Side-chain swaps in an antibody Fv against a helix-turn-helix protein

Target, a helix-turn-helix protein or one domain of it: MRKISATVAVLRRFRELSGKTQEQIAKETGINKRTVERFESGATAMTVPQMEKYLIALNITHLDLAVALQSGNYAVSKDIESMARMLPAEVRAIHLDYLLKLTKALNKKGT

Starting Fv: VH: QVQLQQSGPRLVRPSQTLSLTCAISGDSVGAYLNVWSWIRQSPSRGLEWLGRTVYFNKWYNKYAVSVESRITVNPDTSRNQFTLQLNSVTPEDTALYYCARDLFNFFGVYYFGYWGQGTLVTVSS VL: QSALTQPASVSGSPGQSITISCTGTSSDIGGGYYVHWYQQHPDKAPKVLLYENSKRASGVSSRFSGSKSGNTASLTISGLQAEDQADYHCQSFTDSLTYVFGGGTKLTVL

Predicted complex (target, then binder):
């Protein structure tokens, strides 16, 4: 059974879609390649500082990560309840605030 | 349900550019992390993935090595479609061309769940 | 450049079981990437049959099963039926972040 978190799964997906190999992300983050391999297989847990190095290397924000976690839950018809519980409460609050502001901006017409 | 409808010419002369269009309904081409690919099929090579585009903070393209010097895959959000452009074609580019969408999965699944109907393109003089 | 290796053809009689192999390298199947299988009837687009090595797509009979070991994946069709006559393709992902297909297998039901 695979034990990787939704956060790690999303970060791996971002790495793959951006066209970066594990070797390339290792060089850019300063994390040893074997450690990167272990993160992405679930053999070793990723710390918050290591996660932030991934975000910088991938040129994505904490918000991009939150949106991806939300979108992925709906796209794969997997245990949405389990995936939603992995999303930190602070990130959900930021995501909701962003969507509310965007909705207001898109709905604004001359007053 | 996502549906993919292809269009484009069926005959192209050698050295010209092959251009195909895949119109999308049921989703947006710019939908976050959805992967849009071109795949071709010939009797001699079977199925051959050509390239894809995906959006998440910008558009990222990846192409098969065999065609990467000649291929461009372009999204068009205003028409909700994506295109294949293959330059300098030869008779070896004669094939049945498909557009397809990779079903998004956090756990790295990378398979094609939605396919266009196929467009047979012949490259001959 | 390299494709996954499949037998060009396989045949069987109704009611028999057949197995189609798909062999890759340490850079794709052997590197831990999933194998997916597509069924393609004449003049039709491929459709996903199995994904993630062994999971059946919606509506796919339990007669279809899959496995993976080392560099090789296998598709097994038990209780072979006439409508199973089709082309079968395997597909994986590579360390170069590209998709790779097998050469395809034509299944003939005698």
């Amino acid at each position: 059974m695979r034990k990787i978190s939704a956060t790690v799964a999303v970060l791996r997906r971002f790495r793959e879609l951006s066209g970066k190999t594990q070797e390339q992300i290792a060089k850019e983050t300063g994390i040893n390649k074997r450690t990167v391999e272990r993160f992405e297989s679930g053999a070793t847990a990723m710390t918050v500082p290591q996660m932030e190095k991934y975000l910088i290397a991938l040129n994505i924000t904490h918000l991009d990560l939150a949106v991806a976690l939300q979108s992925g839950n709906y796209a794969v018809s997997k245990d949405i309840e389990s995936m939603a519980r992995m999303l930190p409460a602070e990130v959900r609050a930021i995501h909701l605030d962003y969507l509310l502001k965007l909705t207001k901006a898109l709905n604004k017409k001359g007053t | 349900q996502v549906q993919l409808q292809q269009s484009g010419p069926r005959l192209v002369r050698p050295s010209q550019t092959l251009s195909l269009t895949c119109a999308i309904s049921g989703d947006s081409v710019g939908a976050y992390l959805n992967v849009w690919s071109w795949i071709r099929q010939s009797p001699s090579r079977g199925l051959e993935w050509l390239g894809r585009t995906v959006y998440f903070n910008k558009w990222y393209n990846k192409y098969a090595v065999s065609v990467e010097s000649r291929i461009t895959v372009n999204p068009d959000t205003s028409r909700n479609q994506f295109t294949l452009q293959l330059n300098s074609v030869t008779p070896e580019d004669t094939a049945l061309y498909y557009c397809a969408r990779d079903l998004f999965n956090f756990f790295g699944v990378y398979y094609f769940g939605y396919w266009g109907q196929g467009t047979l393109v012949t490259v001959s003089s | 450049q390299s494709a996954l290796t499949q037998p060009a053809s396989v045949s069987g009689s109704p009611g028999q079981s057949i197995t189609i192999s798909c062999t890759g390298t340490s850079s794709d199947i052997g590197g831990g990437y999933y194998v997916h299988w597509y069924q393609q009837h004449p003049d039709k687009a491929p459709k996903v049959l199995l994904y993630e090595n062994s999971k059946r797509a919606s509506g796919v009979s339990s007669r279809f099963s899959g496995s993976k070991s080392g560099n090789t994946a296998s598709l097994t069709i038990s209780g072979l039926q006439a409508e199973d006559q089709a082309d079968y393709h395997c597909q994986s992902f590579t360390d170069s972040l590209t998709y790779v297909f097998g050469g395809g297998t034509k299944l003939t039901v005698l």

The site centers on the target helix carrying R13, F14, E16, L17 and S18, the loop after it, and a second patch around N59 to A68. Antibody residues are marked HC (heavy chain) or LC (light chain) and numbered sequentially along each chain; unmarked residues are the target's. Every structure and outcome here is a prediction, with no measured affinity behind it.

Step 1 swaps F to I at HC position 106 and Y to I at HC position 110. HC F106 rests against V10, A68 and G72, while HC Y110 hydrogen bonds to R13 and E16. The variant ranks worse, so the start remains the working design. No reliable pose emerges to show which swap is responsible.

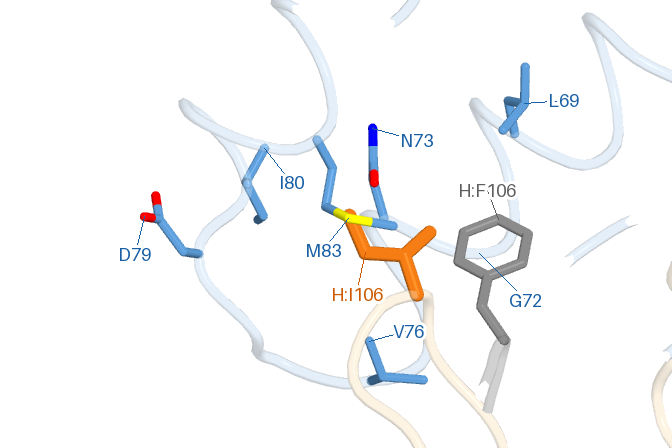
F to I at HC position 106, overlaid on the earlier pose near target G72, V76 and I80, with the old side chain gray, the new one orange and target residues blue. Each close-up shows one of several predicted models, with close polar atoms joined by dashes; the discussion ignores those that don't recur across predictions.

Step 2 tries F to T at HC position 107 and Y to F at HC position 110. HC F107 contacts R2 and A9, and HC Y110 engages R13 and E16. Predicted binding is weaker. The pose is uncertain, and the effects of removing a ring and a hydroxyl cannot be separated.

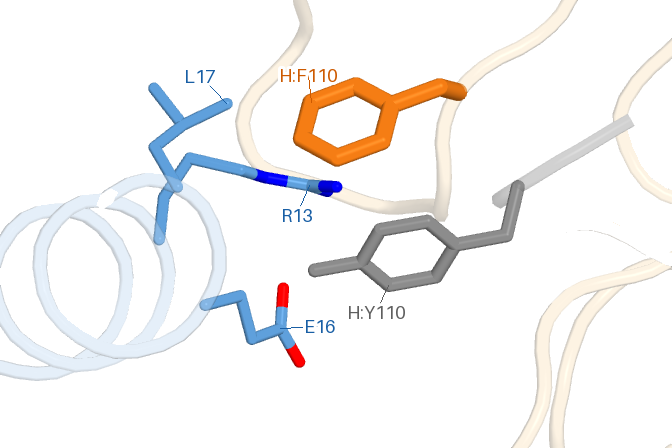
Y to F at HC position 110, beside target R13, E16 and L17.

Step 3 pairs Y to L at HC position 110, again the partner of R13 and E16, with L to V at LC position 97, where leucine meets E16, G19 and K20. This brings a large predicted gain and becomes the working design. HC L110 lies against R13 without the tyrosine's hydrogen bonds, and LC V97 touches E16, G19 and T21. HC R52 and HC K62 gain hydrogen bonds to the backbone of E16 and G19, respectively, while some contacts to F14, D64 and G72 disappear. The smaller side chains may let the Fv settle closer to the helix end, though neither earns the credit alone.

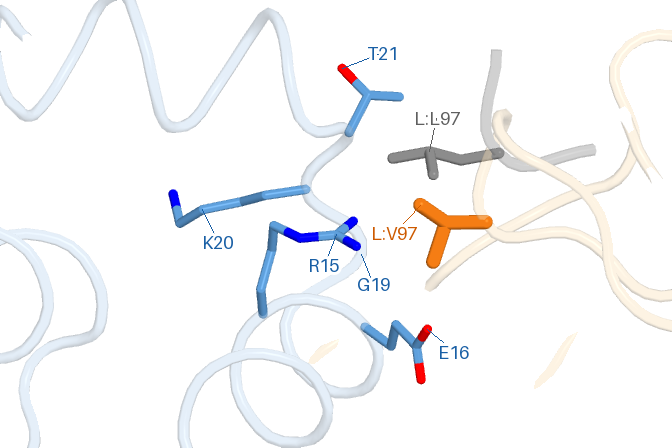
L to V at LC position 97, with target E16, G19, K20 and T21.

Step 4 makes L to G at HC position 33, which grazes F14 and L17, and N to G at HC position 57, which hydrogen bonds to the N59 backbone. It ranks lower than the working design. The Fv moves, HC G33 only brushes L17, and HC G57 holds no lasting contact. The missing hydrogen bond and looser loops could both contribute.

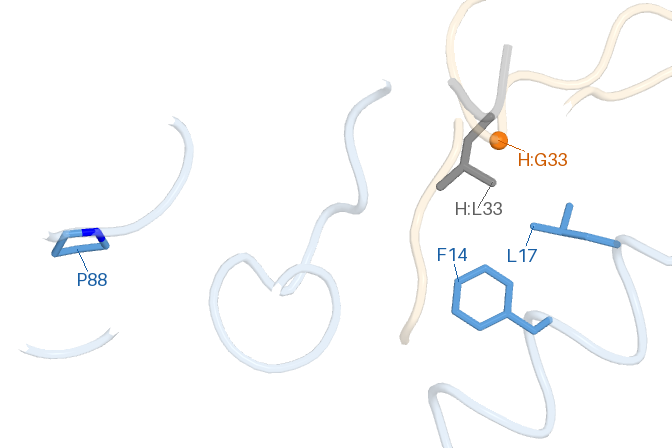
L to G at HC position 33, near target F14 and L17.

Step 5 combines F to H at HC position 56 with L to F at HC position 103. HC F56 nestles among F14, L17, S18 and I60, whereas HC L103 just reaches I80. The result is a predicted loss. In an altered pose, HC H56 keeps F14 and hydrogen bonds to S18 but gives up L17 and I60, and HC F103 finds no stable partner. A polar ring probably suits this greasy patch less well, although the swap is not isolated.

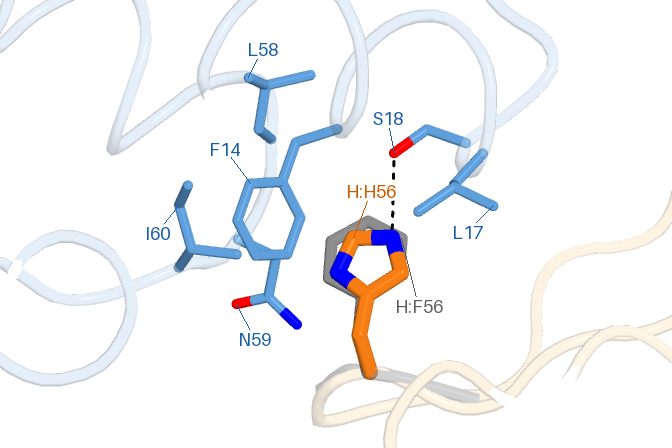
F to H at HC position 56, with the old binder overlaid on the new pose among target F14, L17, S18 and I60.

Step 6 changes Y to N at HC position 60, which leans on S18, and V to A at LC position 97, which contacts E16, G19 and T21. Predicted binding is much weaker. There is no dependable pose, but both swaps plausibly remove packing around the helix end.

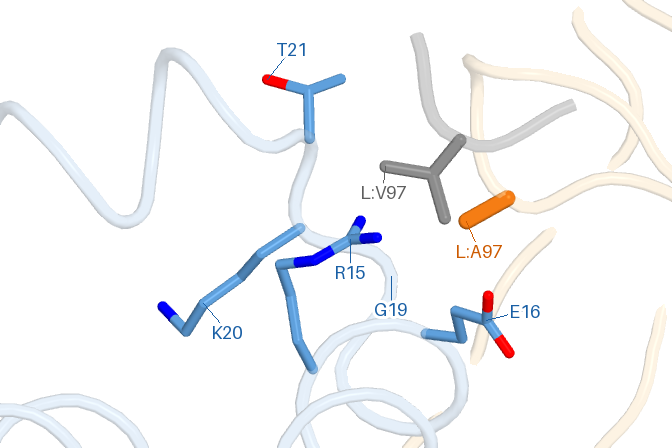
V to A at LC position 97, facing target E16, G19 and T21.

Step 7 introduces L to E at HC position 110 and V to H at LC position 97. The leucine sits against R13, and the valine against E16, G19 and T21. The pair ranks far worse and cannot be placed reliably. Glutamate might seem a natural partner for R13, but acidic E16 is also nearby, and histidine may crowd the target loop.

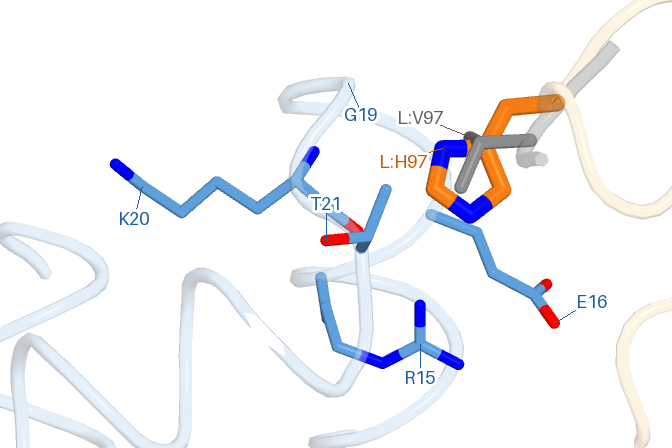
V to H at LC position 97, alongside target E16, G19 and T21.

Step 8 is R to H at HC position 52. The arginine lies on L17 and hydrogen bonds to the backbone of E16 and L17. The predicted loss is large. No trustworthy pose results, but histidine is likely too short to reach the same backbone carbonyls.

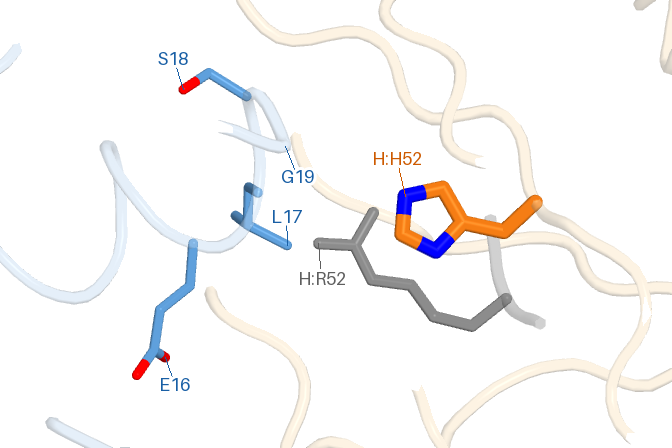
R to H at HC position 52, next to target E16 through G19.

Step 9 swaps D to I at HC position 27, which has no consistent target contact, and Y to L at HC position 32, which skims F14 and D64. The variant is inferior by the score. The Fv repositions and neither new residue holds the target, so the contacts offer little explanation.

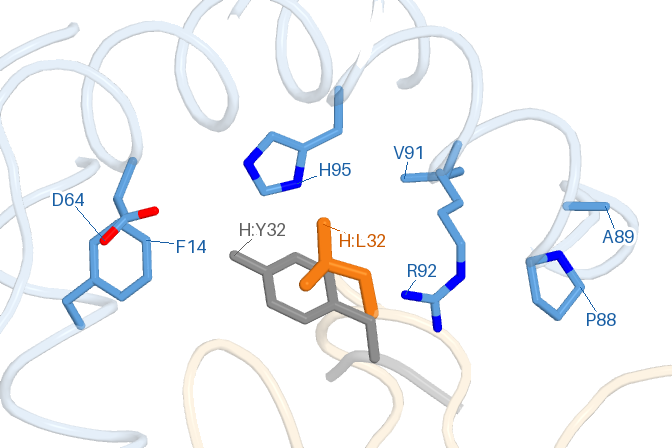
Y to L at HC position 32, near target F14 and D64.

Step 10 takes Y to G at HC position 32, lightly touching F14 and D64, and F to M at HC position 107, whose ring now contacts A6, A9 and G72. It ranks far lower. In a changed pose, HC G32 has no steady partner and HC M107 meets A9 and N73. Glycine may loosen its loop, and methionine may cover the alanine-rich surface less well than a flat ring.

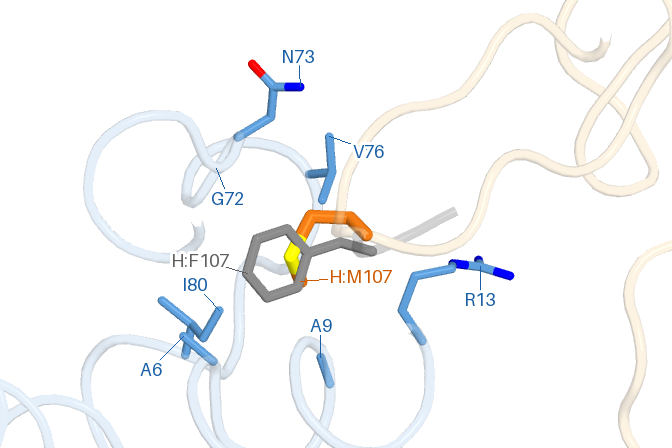
F to M at HC position 107, with target A6, A9, G72 and N73.

Step 11 tests N to S at HC position 105. The asparagine touches A75 and hydrogen bonds to R13 through its own backbone. The ranking is essentially unchanged, and the working design keeps asparagine. The pose moves and serine drops the A75 contact, but the backbone bond survives, which may explain the tolerance.

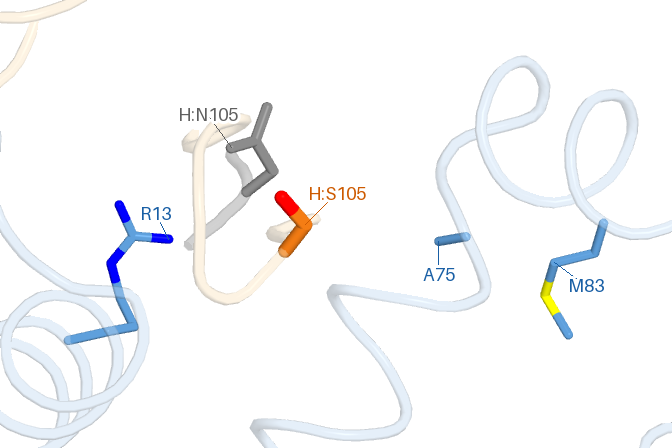
N to S at HC position 105, near target R13 and A75.

Step 12 couples Y to F at HC position 32 with G to P at HC position 108. The tyrosine grazes F14 and D64, and the glycine backbone hydrogen bonds to R13. Predicted binding is far weaker. As the Fv shifts, HC F32 settles against F14, V67 and A68, but HC P108 loses the R13 bond, and some contacts to V10, L17 and G19 go too. Proline distorting the loop is a reasonable but unproven explanation.

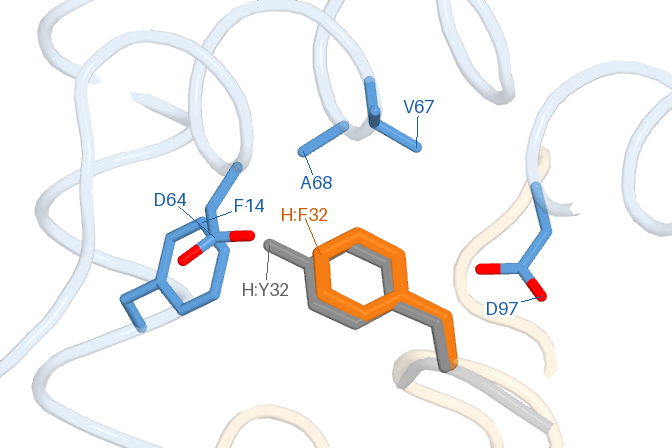
Y to F at HC position 32, with the old binder overlaid on the new pose beside target F14, V67 and A68.

Step 13 tests N to T at HC position 105, where asparagine contacts R13 and A75. It ranks better and becomes the working design. Threonine keeps both contacts, and an adjusted pose brings HC Y32 against target L100. Since serine gives no gain, threonine's branched shape may be steadying the loop; the local contacts alone do not explain it.

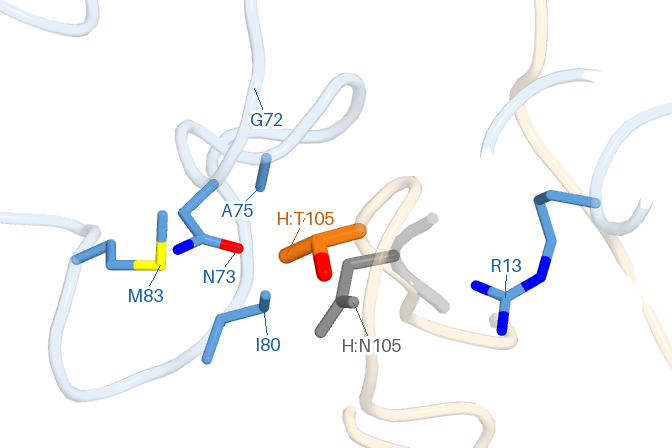
N to T at HC position 105, with target R13, G72 and A75.

Step 14 makes V to A at HC position 54, where valine has only a glancing contact with L17. The variant is far inferior by the score, and its pose is unresolved. So light a contact hardly accounts for this; perhaps valine also supports neighboring HC R52 and HC F56.

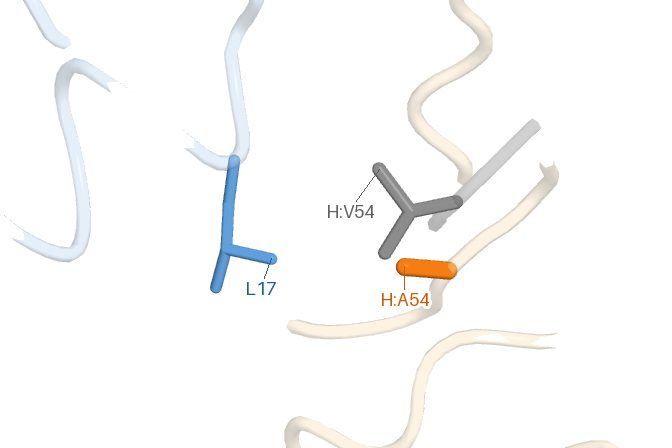
V to A at HC position 54, beside target L17.

Step 15 tries L to R at HC position 110, where leucine rests on R13. It ranks worse. In a shifted pose, arginine forms a salt bridge with E16 but sits close to positive R12 and R13, and HC G108 loses its bond to R13. Repulsion probably outweighs the bridge. Alongside step 7, this suggests the mixed-charge patch prefers a neutral partner.

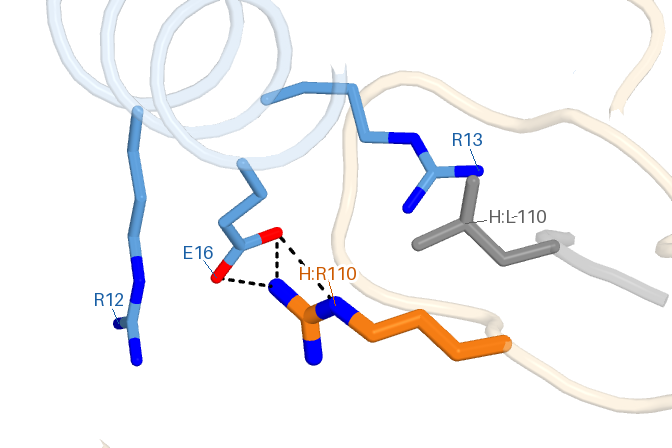
L to R at HC position 110, among target R12, R13 and E16.

Step 16 combines F to W at HC position 106 with V to G at HC position 109. The phenylalanine contacts V10, R13, F14 and A68, while the valine has no persistent target contact. Predicted binding is stronger, and both swaps are kept. HC W106 has the same partners, and HC G109 brushes R13. The pose adjusts, bringing HC L33 onto F14, HC V54 onto L17, and HC F107 onto I4 and off G72. The larger ring may fill the space better, or glycine may relax the loop.

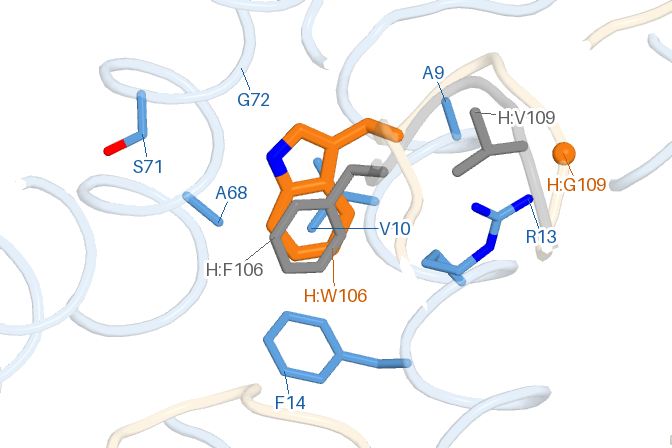
F to W at HC position 106 and V to G at HC position 109, with target V10, R13, F14 and A68.

The best design of the series carries HC T105, HC W106, HC G109, HC L110 and LC V97, and it ranks far higher than the start.

Final Fv: VH: QVQLQQSGPRLVRPSQTLSLTCAISGDSVGAYLNVWSWIRQSPSRGLEWLGRTVYFNKWYNKYAVSVESRITVNPDTSRNQFTLQLNSVTPEDTALYYCARDLFTWFGGLYFGYWGQGTLVTVSS VL: QSALTQPASVSGSPGQSITISCTGTSSDIGGGYYVHWYQQHPDKAPKVLLYENSKRASGVSSRFSGSKSGNTASLTISGLQAEDQADYHCQSFTDSVTYVFGGGTKLTVL

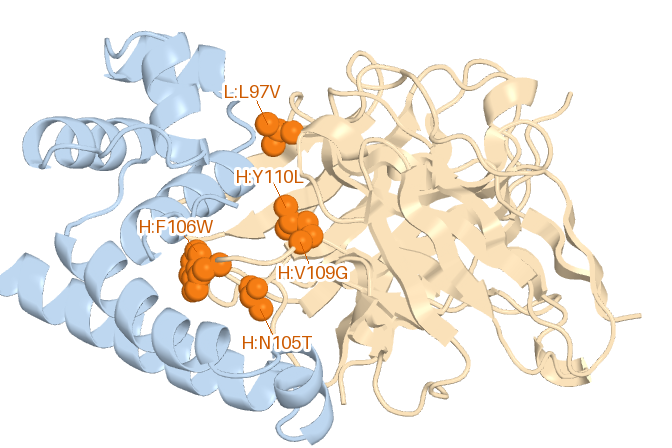
The whole final complex, with the target pale blue, the binder pale orange and side chains that differ from the start as orange spheres.

The predictions favor a binder that covers the target's nonpolar surfaces and hydrogen bonds to its exposed backbone. That means aromatic rings at HC 56 for F14, L17 and I60, at HC 106 for V10, F14 and A68, and at HC 107 for the stretch around A6 and A9. It also means a long hydrogen bond donor, HC R52, for the E16 and L17 backbone, with valine beside it at HC 54; single swaps support both choices. HC N57, HC Y60 and HC K62 add bonds to the backbone at L58, N59 and G19.

Around R13, the predictions favor backbone hydrogen bonds from HC T105 and HC G108 and a neutral leucine at HC 110, paired with a compact valine at LC 97 by the target loop. They argue against shortening HC 52 or HC 54 and against positive charge at HC 110. Less certainly, since these come from paired swaps, they also disfavor negative charge at HC 110, proline at HC 108, and smaller or more polar replacements for the contacting rings.